Designing a minibinder against an HDOD domain-containing protein

The target is an HDOD domain-containing protein from Pseudomonadota, possibly a single domain of it: MTTQVSDHLYTLHRTPFALAPVIQSFYQHWEPVEKDILLSYLILPIVTYKPMHAFLNRARRDSSIRTMASDAERLIGLAMRVEEFKPITNAAMLILTAENSLEITPELSVRSLQKPQSINSDKSLLKYSQKLAMVLSGENVVSIYRMLGLKSL

The starting binder has 71 residues: PTKKEIYEEWLRKLEKPLMAVAKAAIAVHRYLVANPGAPEEVEELHDKLYEAMEELMDLVEIVQRLIEAES

Modelled complex:
């Protein structure tokens, strides 16, 4: 009983460390725009969602957010998952800034300061995150949230 | 000082302890990754540091909402 509870908490407290490089991979391949720190909340809910994987895996031509959002199955439950992932994302962003892997400018734009550490990271998630940055490229934050059916922050 | 200026000072005062706890949690995490046979006490230390980090992050969020309410 006590050991099971400790193992569960251990897993929960390790998740932001394991997923932090996935968030960094997005910003490593993202062209900075104002307030793009808000995009951090979209990364984990999208790239961990299995119905999204086929699209992200194949995204290599000028795939766009409109094409991604055109299939309603891809967007099912997205707003709920964004809320559920917020604590993990907040912890991961703190970890990345505390270790000097990211910086946040006064314009709330995020910049990766070094290559993501992939030793203990899921390589597929790193690639999906890179692909997501490509798919969202050229769009501002407000437009991205609107096209995904999310309330702007 | 205004209420907003007071809350902004609280936010500034929280930054250093939050970063210190985060750095400690990172250091213990890196040790645990490098030492799979580490004593259970070190895993417990990581859990306690992470919990402290979470409490400070929650407090930062509360102060940020107070600042927003004054805007």
């Amino acid at each position: 009983m006590t050991t099971q509870v400790s193992d569960h908490l251990y897993t929960l407290h390790r998740t932001p460390f394991a997923l932090a490089p996935v968030i960094q991979s997005f910003y490593q391949h993202w062209e900075p725009v104002e307030k793009d720190i808000l995009l951090s909340y979209l990364i984990l809910p999208i790239v961990t969602y299995k119905p999204m994987h086929a699209f992200l895996n194949r995204a290599r031509r000028d795939s766009s957010i409109r094409t991604m959002a055109s299939d309603a199955e891809r967007l099912i439950g997205l707003a709920m998952r964004v809320e559920e992932f917020k604590p993990i994302t907040n912890a991961a962003m703190l970890i990345l800034t505390a270790e000097n892997s990211l910086e946040i400018t006064p314009e709330l734009s995020v910049r990766s300061l070094q290559k993501p550490q992939s030793i203990n990271s899921d390589k597929s998630l790193l690639k999906y995150s890179q692909k997501l940055a490509m798919v969202l490229s050229g769009e501002n934050v407000v437009s991205i949230y609107r096209m995904l059916g999310l309330k702007s922050l | 000082p205004t209420k907003k200026e007071i809350y902004e000072e609280w936010l500034r005062k929280l930054e250093k302890p939050l970063m210190a706890v985060a750095k400690a949690a990172i250091a213990v995490h890196r040790y645990l990754v490098a030492n799979p046979g580490a004593p259970e006490e070190v895993e417990e230390l990581h859990d306690k540091l992470y919990e402290a980090m979470e409490e400070l992050m929650d407090l930062v969020e509360i102060v940020q909402r107070l600042i927003e309410a004054e805007s």

All structures and binding effects described here are computed predictions, and nothing has been measured.

1. Binder H29 rests against target R14 and F17. What does H29→R do? The mutation is expected to hurt. Arginine still meets target F17 but brings its positive charge close to target R14, so repulsion is the likely cause. The starting design remains the parent, the best so far, on which the next step builds.

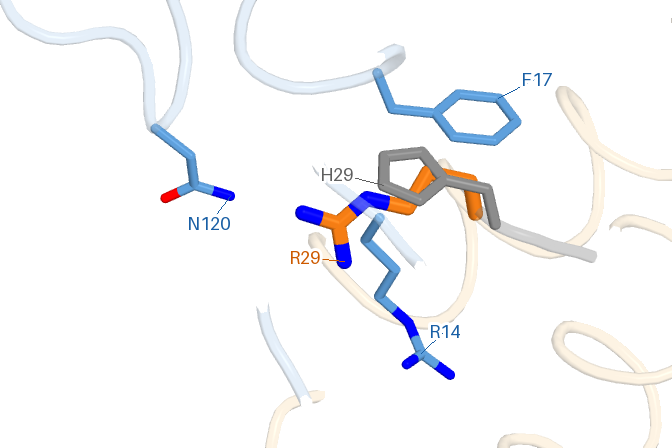
H29→R near target R14, F17 and N120, with the old side chain gray, the new one orange and target residues blue. These views use one predicted model apiece and draw its polar contacts as dashes; the description keeps to bonds found in a majority of the models.

2. Binder G37 sits in a loop, with no lasting target contact. Does G37→D matter? It is expected to hurt. Aspartate finds no partner either, so contacts do not explain the result. The loop may need glycine's backbone freedom.

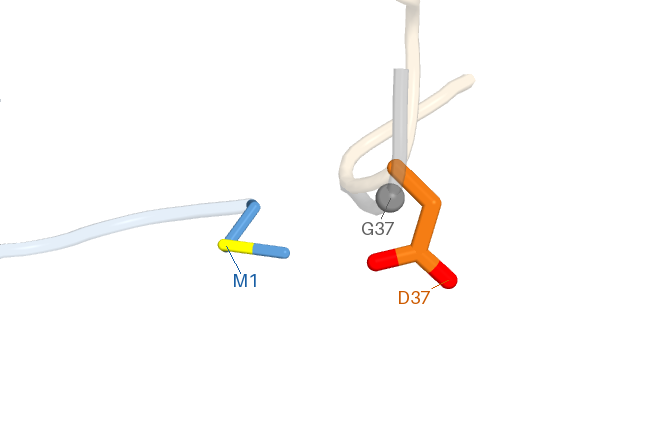
G37→D, shown with target M1.

3. On the binder's second helix, E43 grazes target Y10, H46 meets target F17 and M53 meets target L94. How does E43→S + H46→S + M53→I fare? The combination is expected to hurt badly, and no reliable binding arrangement emerges. Trimming or reshaping these side chains may remove too much support, though none can be blamed alone.

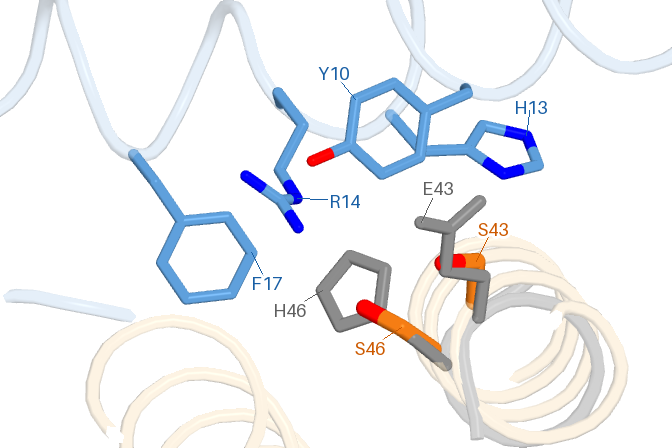
H46→S and E43→S laid onto the parent's pose, with target Y10, H13, R14 and F17.

4. Binder A22 touches target L94, H46 touches target F17, and D47 hydrogen-bonds to target H13. What follows from A22→S + H46→S + D47→E? Together they are expected to hurt. S22 keeps its contact, but S46 and E47 lose theirs, which probably loosens the second helix's hold.

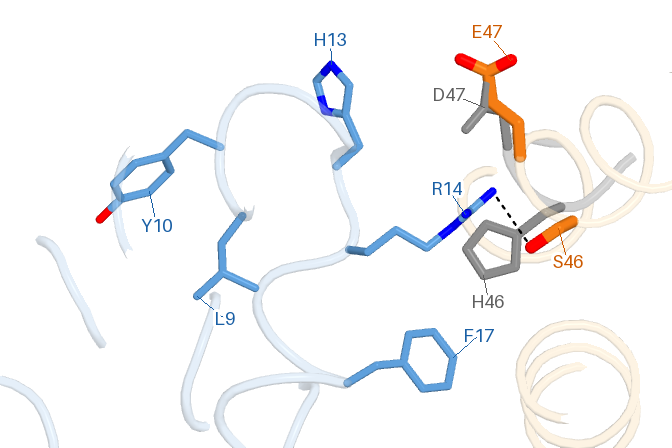
D47→E and H46→S with target L9, Y10, H13, R14 and F17.

5. What if H29→Y changes the binder ring lying against target R14 and F17? This is expected to help, and the variant becomes the parent. Tyrosine keeps both contacts and hydrogen-bonds to target N120. Binder A25 now meets target F17 and binder V33 meets target N120, while binder I26 leaves target A98. A longer, uncharged ring with a polar tip seems to suit this spot.

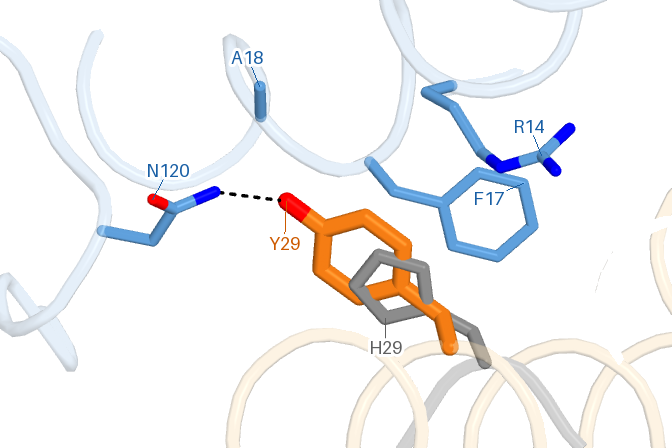
H29→Y beside target R14, F17, A18 and N120.

6. Binder Y29 contacts target R14, F17 and N120, binder E43 has a backbone hydrogen bond with target R14, and binder Y50 covers target H13, P16 and F17. What does Y29→F + E43→G + Y50→W bring? It is expected to hurt greatly. The binder shifts: F29 meets target Y10 and F17 without the bond to N120, G43 loses contact, and W50 keeps the same partners. Lost hydrogen bonds, a helix-weakening glycine and a bulkier ring could each contribute.

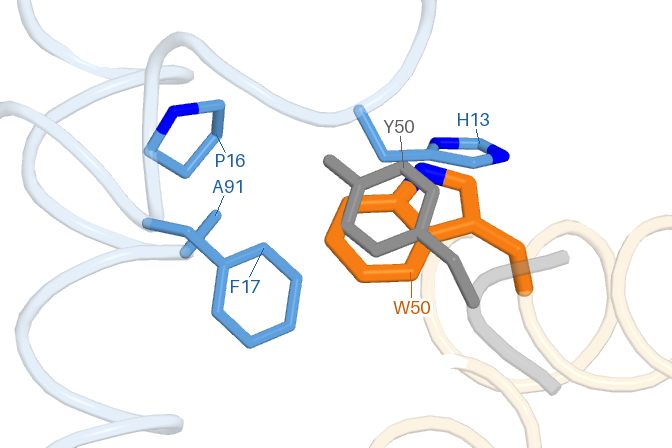
Y50→W with target H13, P16, F17 and A91.

7. Binder L32 only brushes target R14. How does L32→F compare? The larger side chain is expected to hurt. F32 reaches target L12, and binder M53 gains target F17. These additions leave the result unexplained, and show that more contact need not mean better predicted binding.

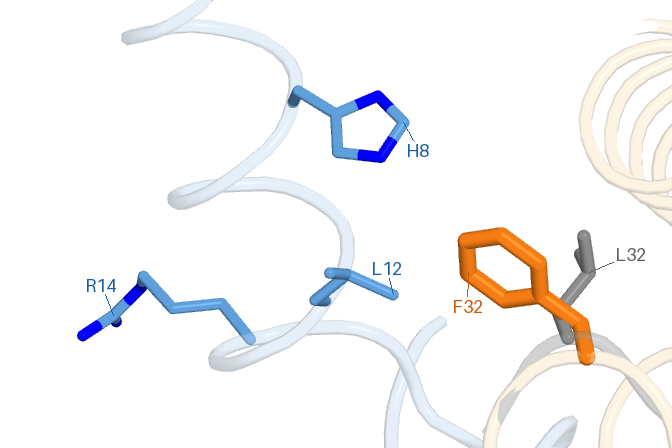
L32→F near target H8, L12 and R14.

8. Binder H46 lies against target R14 and F17, hydrogen-bonding to the arginine. What is the effect of H46→F? Phenylalanine is expected to help and is carried forward. It sits against target H13 and F17. The hydrogen bond goes, as do binder D47's salt bridge to target R14 and the contacts binder A25 and V33 gained in step 5. A nonpolar ring between two target rings apparently outweighs those losses.

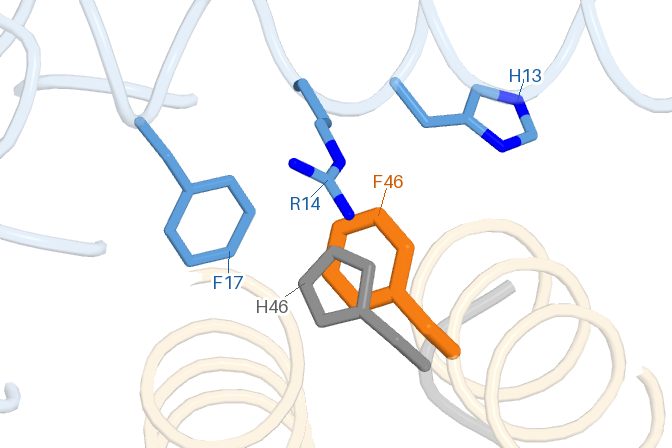
H46→F beside target H13, R14 and F17.

9. Binder K23 touches target A98, Y29 now touches target R14 and F17, and binder E68 has no regular target partner. Where does K23→R + Y29→N + E68→R lead? Little change is expected, so the parent stays. R23 adds a hydrogen bond to target A98's backbone, N29 adds one to target R14, and R68 remains free. Binder L32, F46 and D47 gain target Y10. These gains may merely offset the lost tyrosine ring.

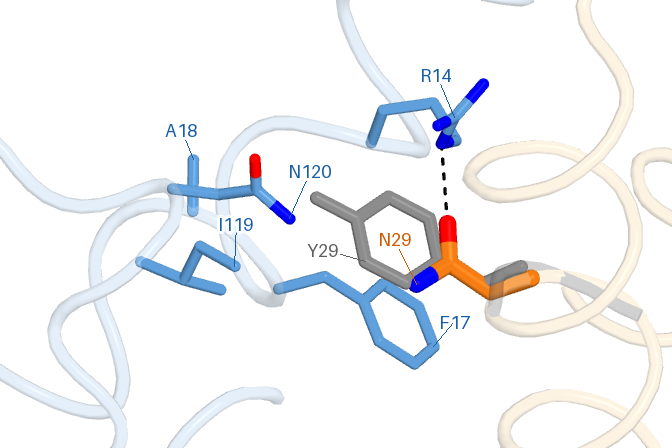
Y29→N with target R14, F17, A18, I119 and N120.

10. Binder Y29 meets target R14 and F17, binder V33 skims target R14 and N120, and binder D58 makes no lasting contact. What about Y29→N + V33→E + D58→E? The set is expected neither to help nor to hurt, and is not kept. E33 and E58 add no contacts, while N29's hydrogen bond and the contacts with target Y10 recur. This suggests that asparagine can stand in for tyrosine here.

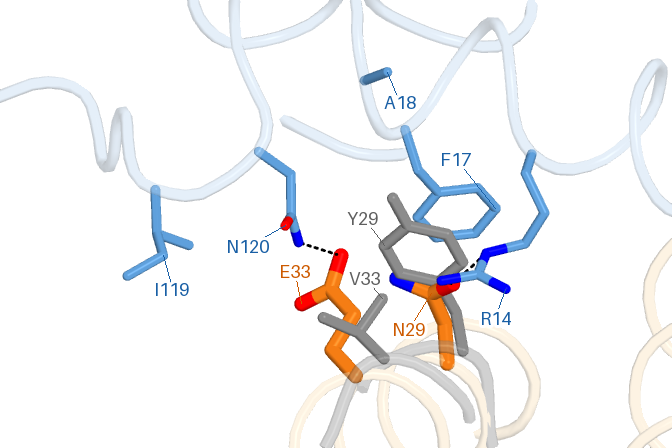
Y29→N and V33→E near target R14, F17, I119 and N120.

11. Binder K16, on the first helix, has no stable target contact. Does reversing its charge with K16→E register? Predicted binding is about the same, and the parent stands. E16 also stays off the target, which probably explains the tolerance.

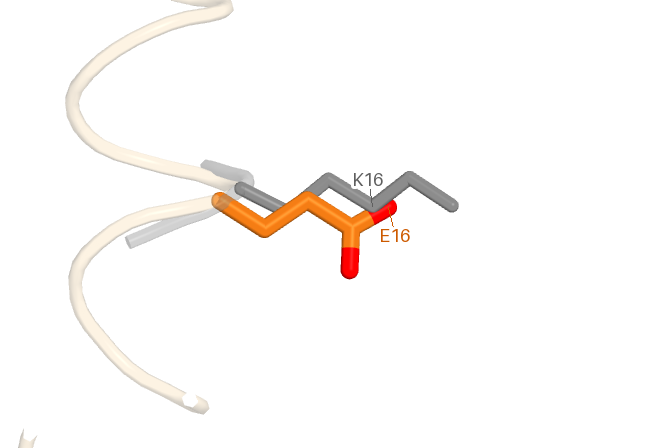
K16→E, with no target residue close enough to draw.

12. Binder Y29 meets target R14 and F17, binder R30 forms a salt bridge with target E99, and V33 skims target R14 and N120. What comes of Y29→F + R30→K + V33→W? These mutations are expected to hurt. W33 settles against target I119 and N120, but F29 retains only target F17, and K30 hardly reaches target E99. The lost salt bridge is a plausible cause, though it is not tested alone.

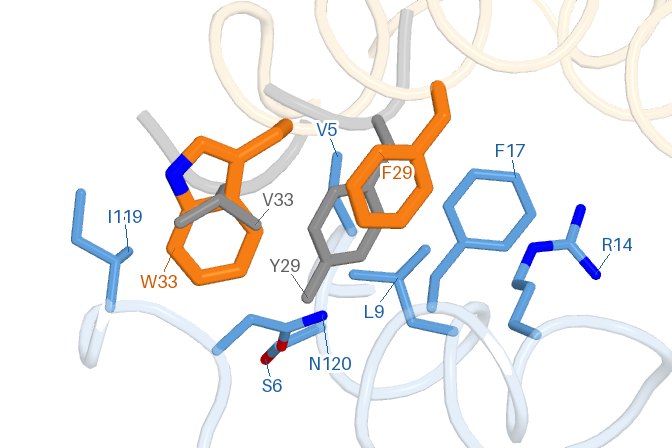
Y29→F and V33→W with target residues including R14, F17, I119 and N120.

13. Binder Y50 spans target H13, P16 and F17. What happens with Y50→L? Leucine is expected to hurt. It misses target P16, and target H13 loses its contacts with binder F46 and E51 and its hydrogen bond to binder D47. The tyrosine seems both to cover this patch and to keep its neighbors in place.

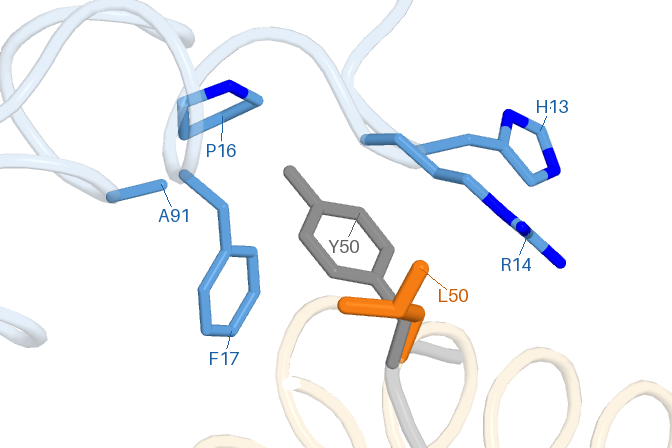
Y50→L with target H13, R14, P16, F17 and A91.

14. Binder A25 just reaches target F17, Y29 meets target R14 and F17, and binder D47 hydrogen-bonds to target H13. How does A25→L + Y29→H + D47→H turn out? The trio is expected to help and becomes the parent. L25 and H29 both lie against target F17, although binder Y50 leaves it. H47 keeps the hydrogen bond and extends to target L9 and Y10, while binder I26 gains target E99. Fuller coverage at positions 25 and 47 may explain the gain, but the three effects cannot be separated.

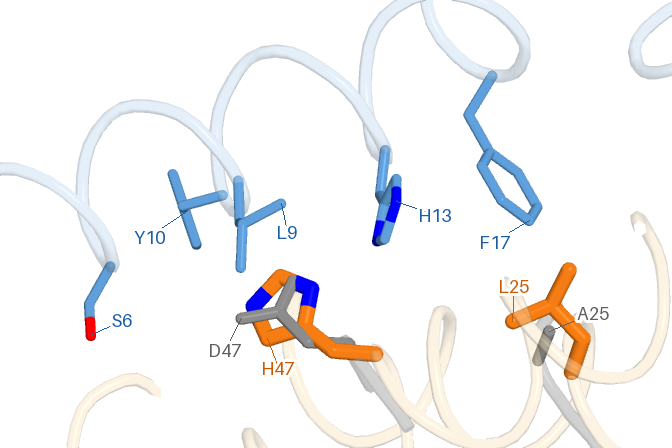
D47→H and A25→L with target S6, L9, Y10, H13 and F17.

15. Binder K23 grazes target A98, I26 sits among target F17, I95, A98 and E99, and binder F46 meets target H13, R14 and F17. What does K23→F + I26→L + F46→M do? It is expected to hurt severely, leaving no dependable placement on the target. Reshaping two well-surrounded side chains may spoil the fit, though the cause remains uncertain.

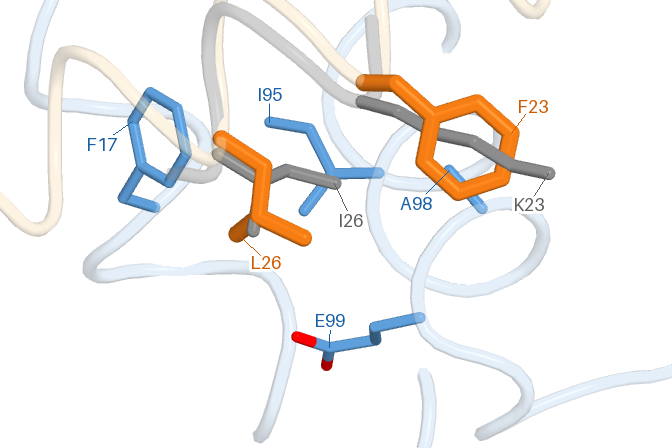
I26→L and K23→F with target F17, I95, A98 and E99.

16. Binder K23 grazes target A98, Y50 covers target H13 and P16, and binder M57 lies across target N90, A91 and L94. What results from K23→Q + Y50→K + M57→L? This step is expected to hurt a great deal. Q23 and L57 keep the same partners, but K50 holds only target P16, and binder H47 loses target L9 and Y10. Removing the ring at position 50 is a likely contributor, as step 13 suggests.

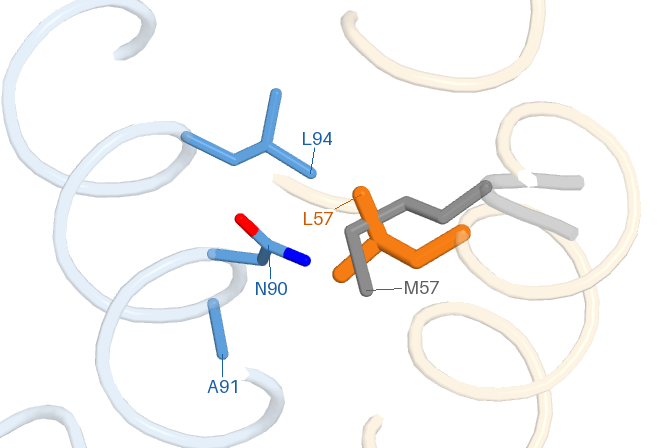
M57→L beside target N90, A91 and L94.

The best design comes from step 14 and is predicted to bind far better than the start. It carries A25→L + H46→F + D47→H, with position 29 back at histidine: PTKKEIYEEWLRKLEKPLMAVAKALIAVHRYLVANPGAPEEVEELFHKLYEAMEELMDLVEIVQRLIEAES

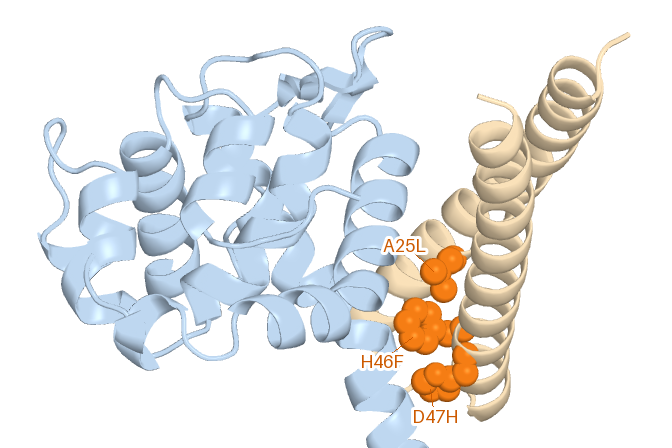
The final complex, with the target pale blue, the binder pale orange and side chains that differ from the start as orange spheres.

The predictions favor a binder that surrounds target F17 with mostly nonpolar side chains, here L25, I26 and F46, joined by H29. Position 29 accommodates histidine, tyrosine or asparagine, all able to hydrogen-bond without carrying a charge. Rings are favored around target H13: binder F46, H47 with its hydrogen bond, and Y50, which also covers target P16. On the other patch, nonpolar binder L18, A22, M53 and M57 gather around target L94, binder M19 meets target A98, and binder R30 pairs with target E99, although none of these is tested alone.

The predictions argue against arginine at binder position 29, phenylalanine at 32, aspartate at 37 and loss of the ring at 50. Less certainly, since the mutations come in groups, they also disfavor shrinking position 46 to serine or replacing binder I26 or R30.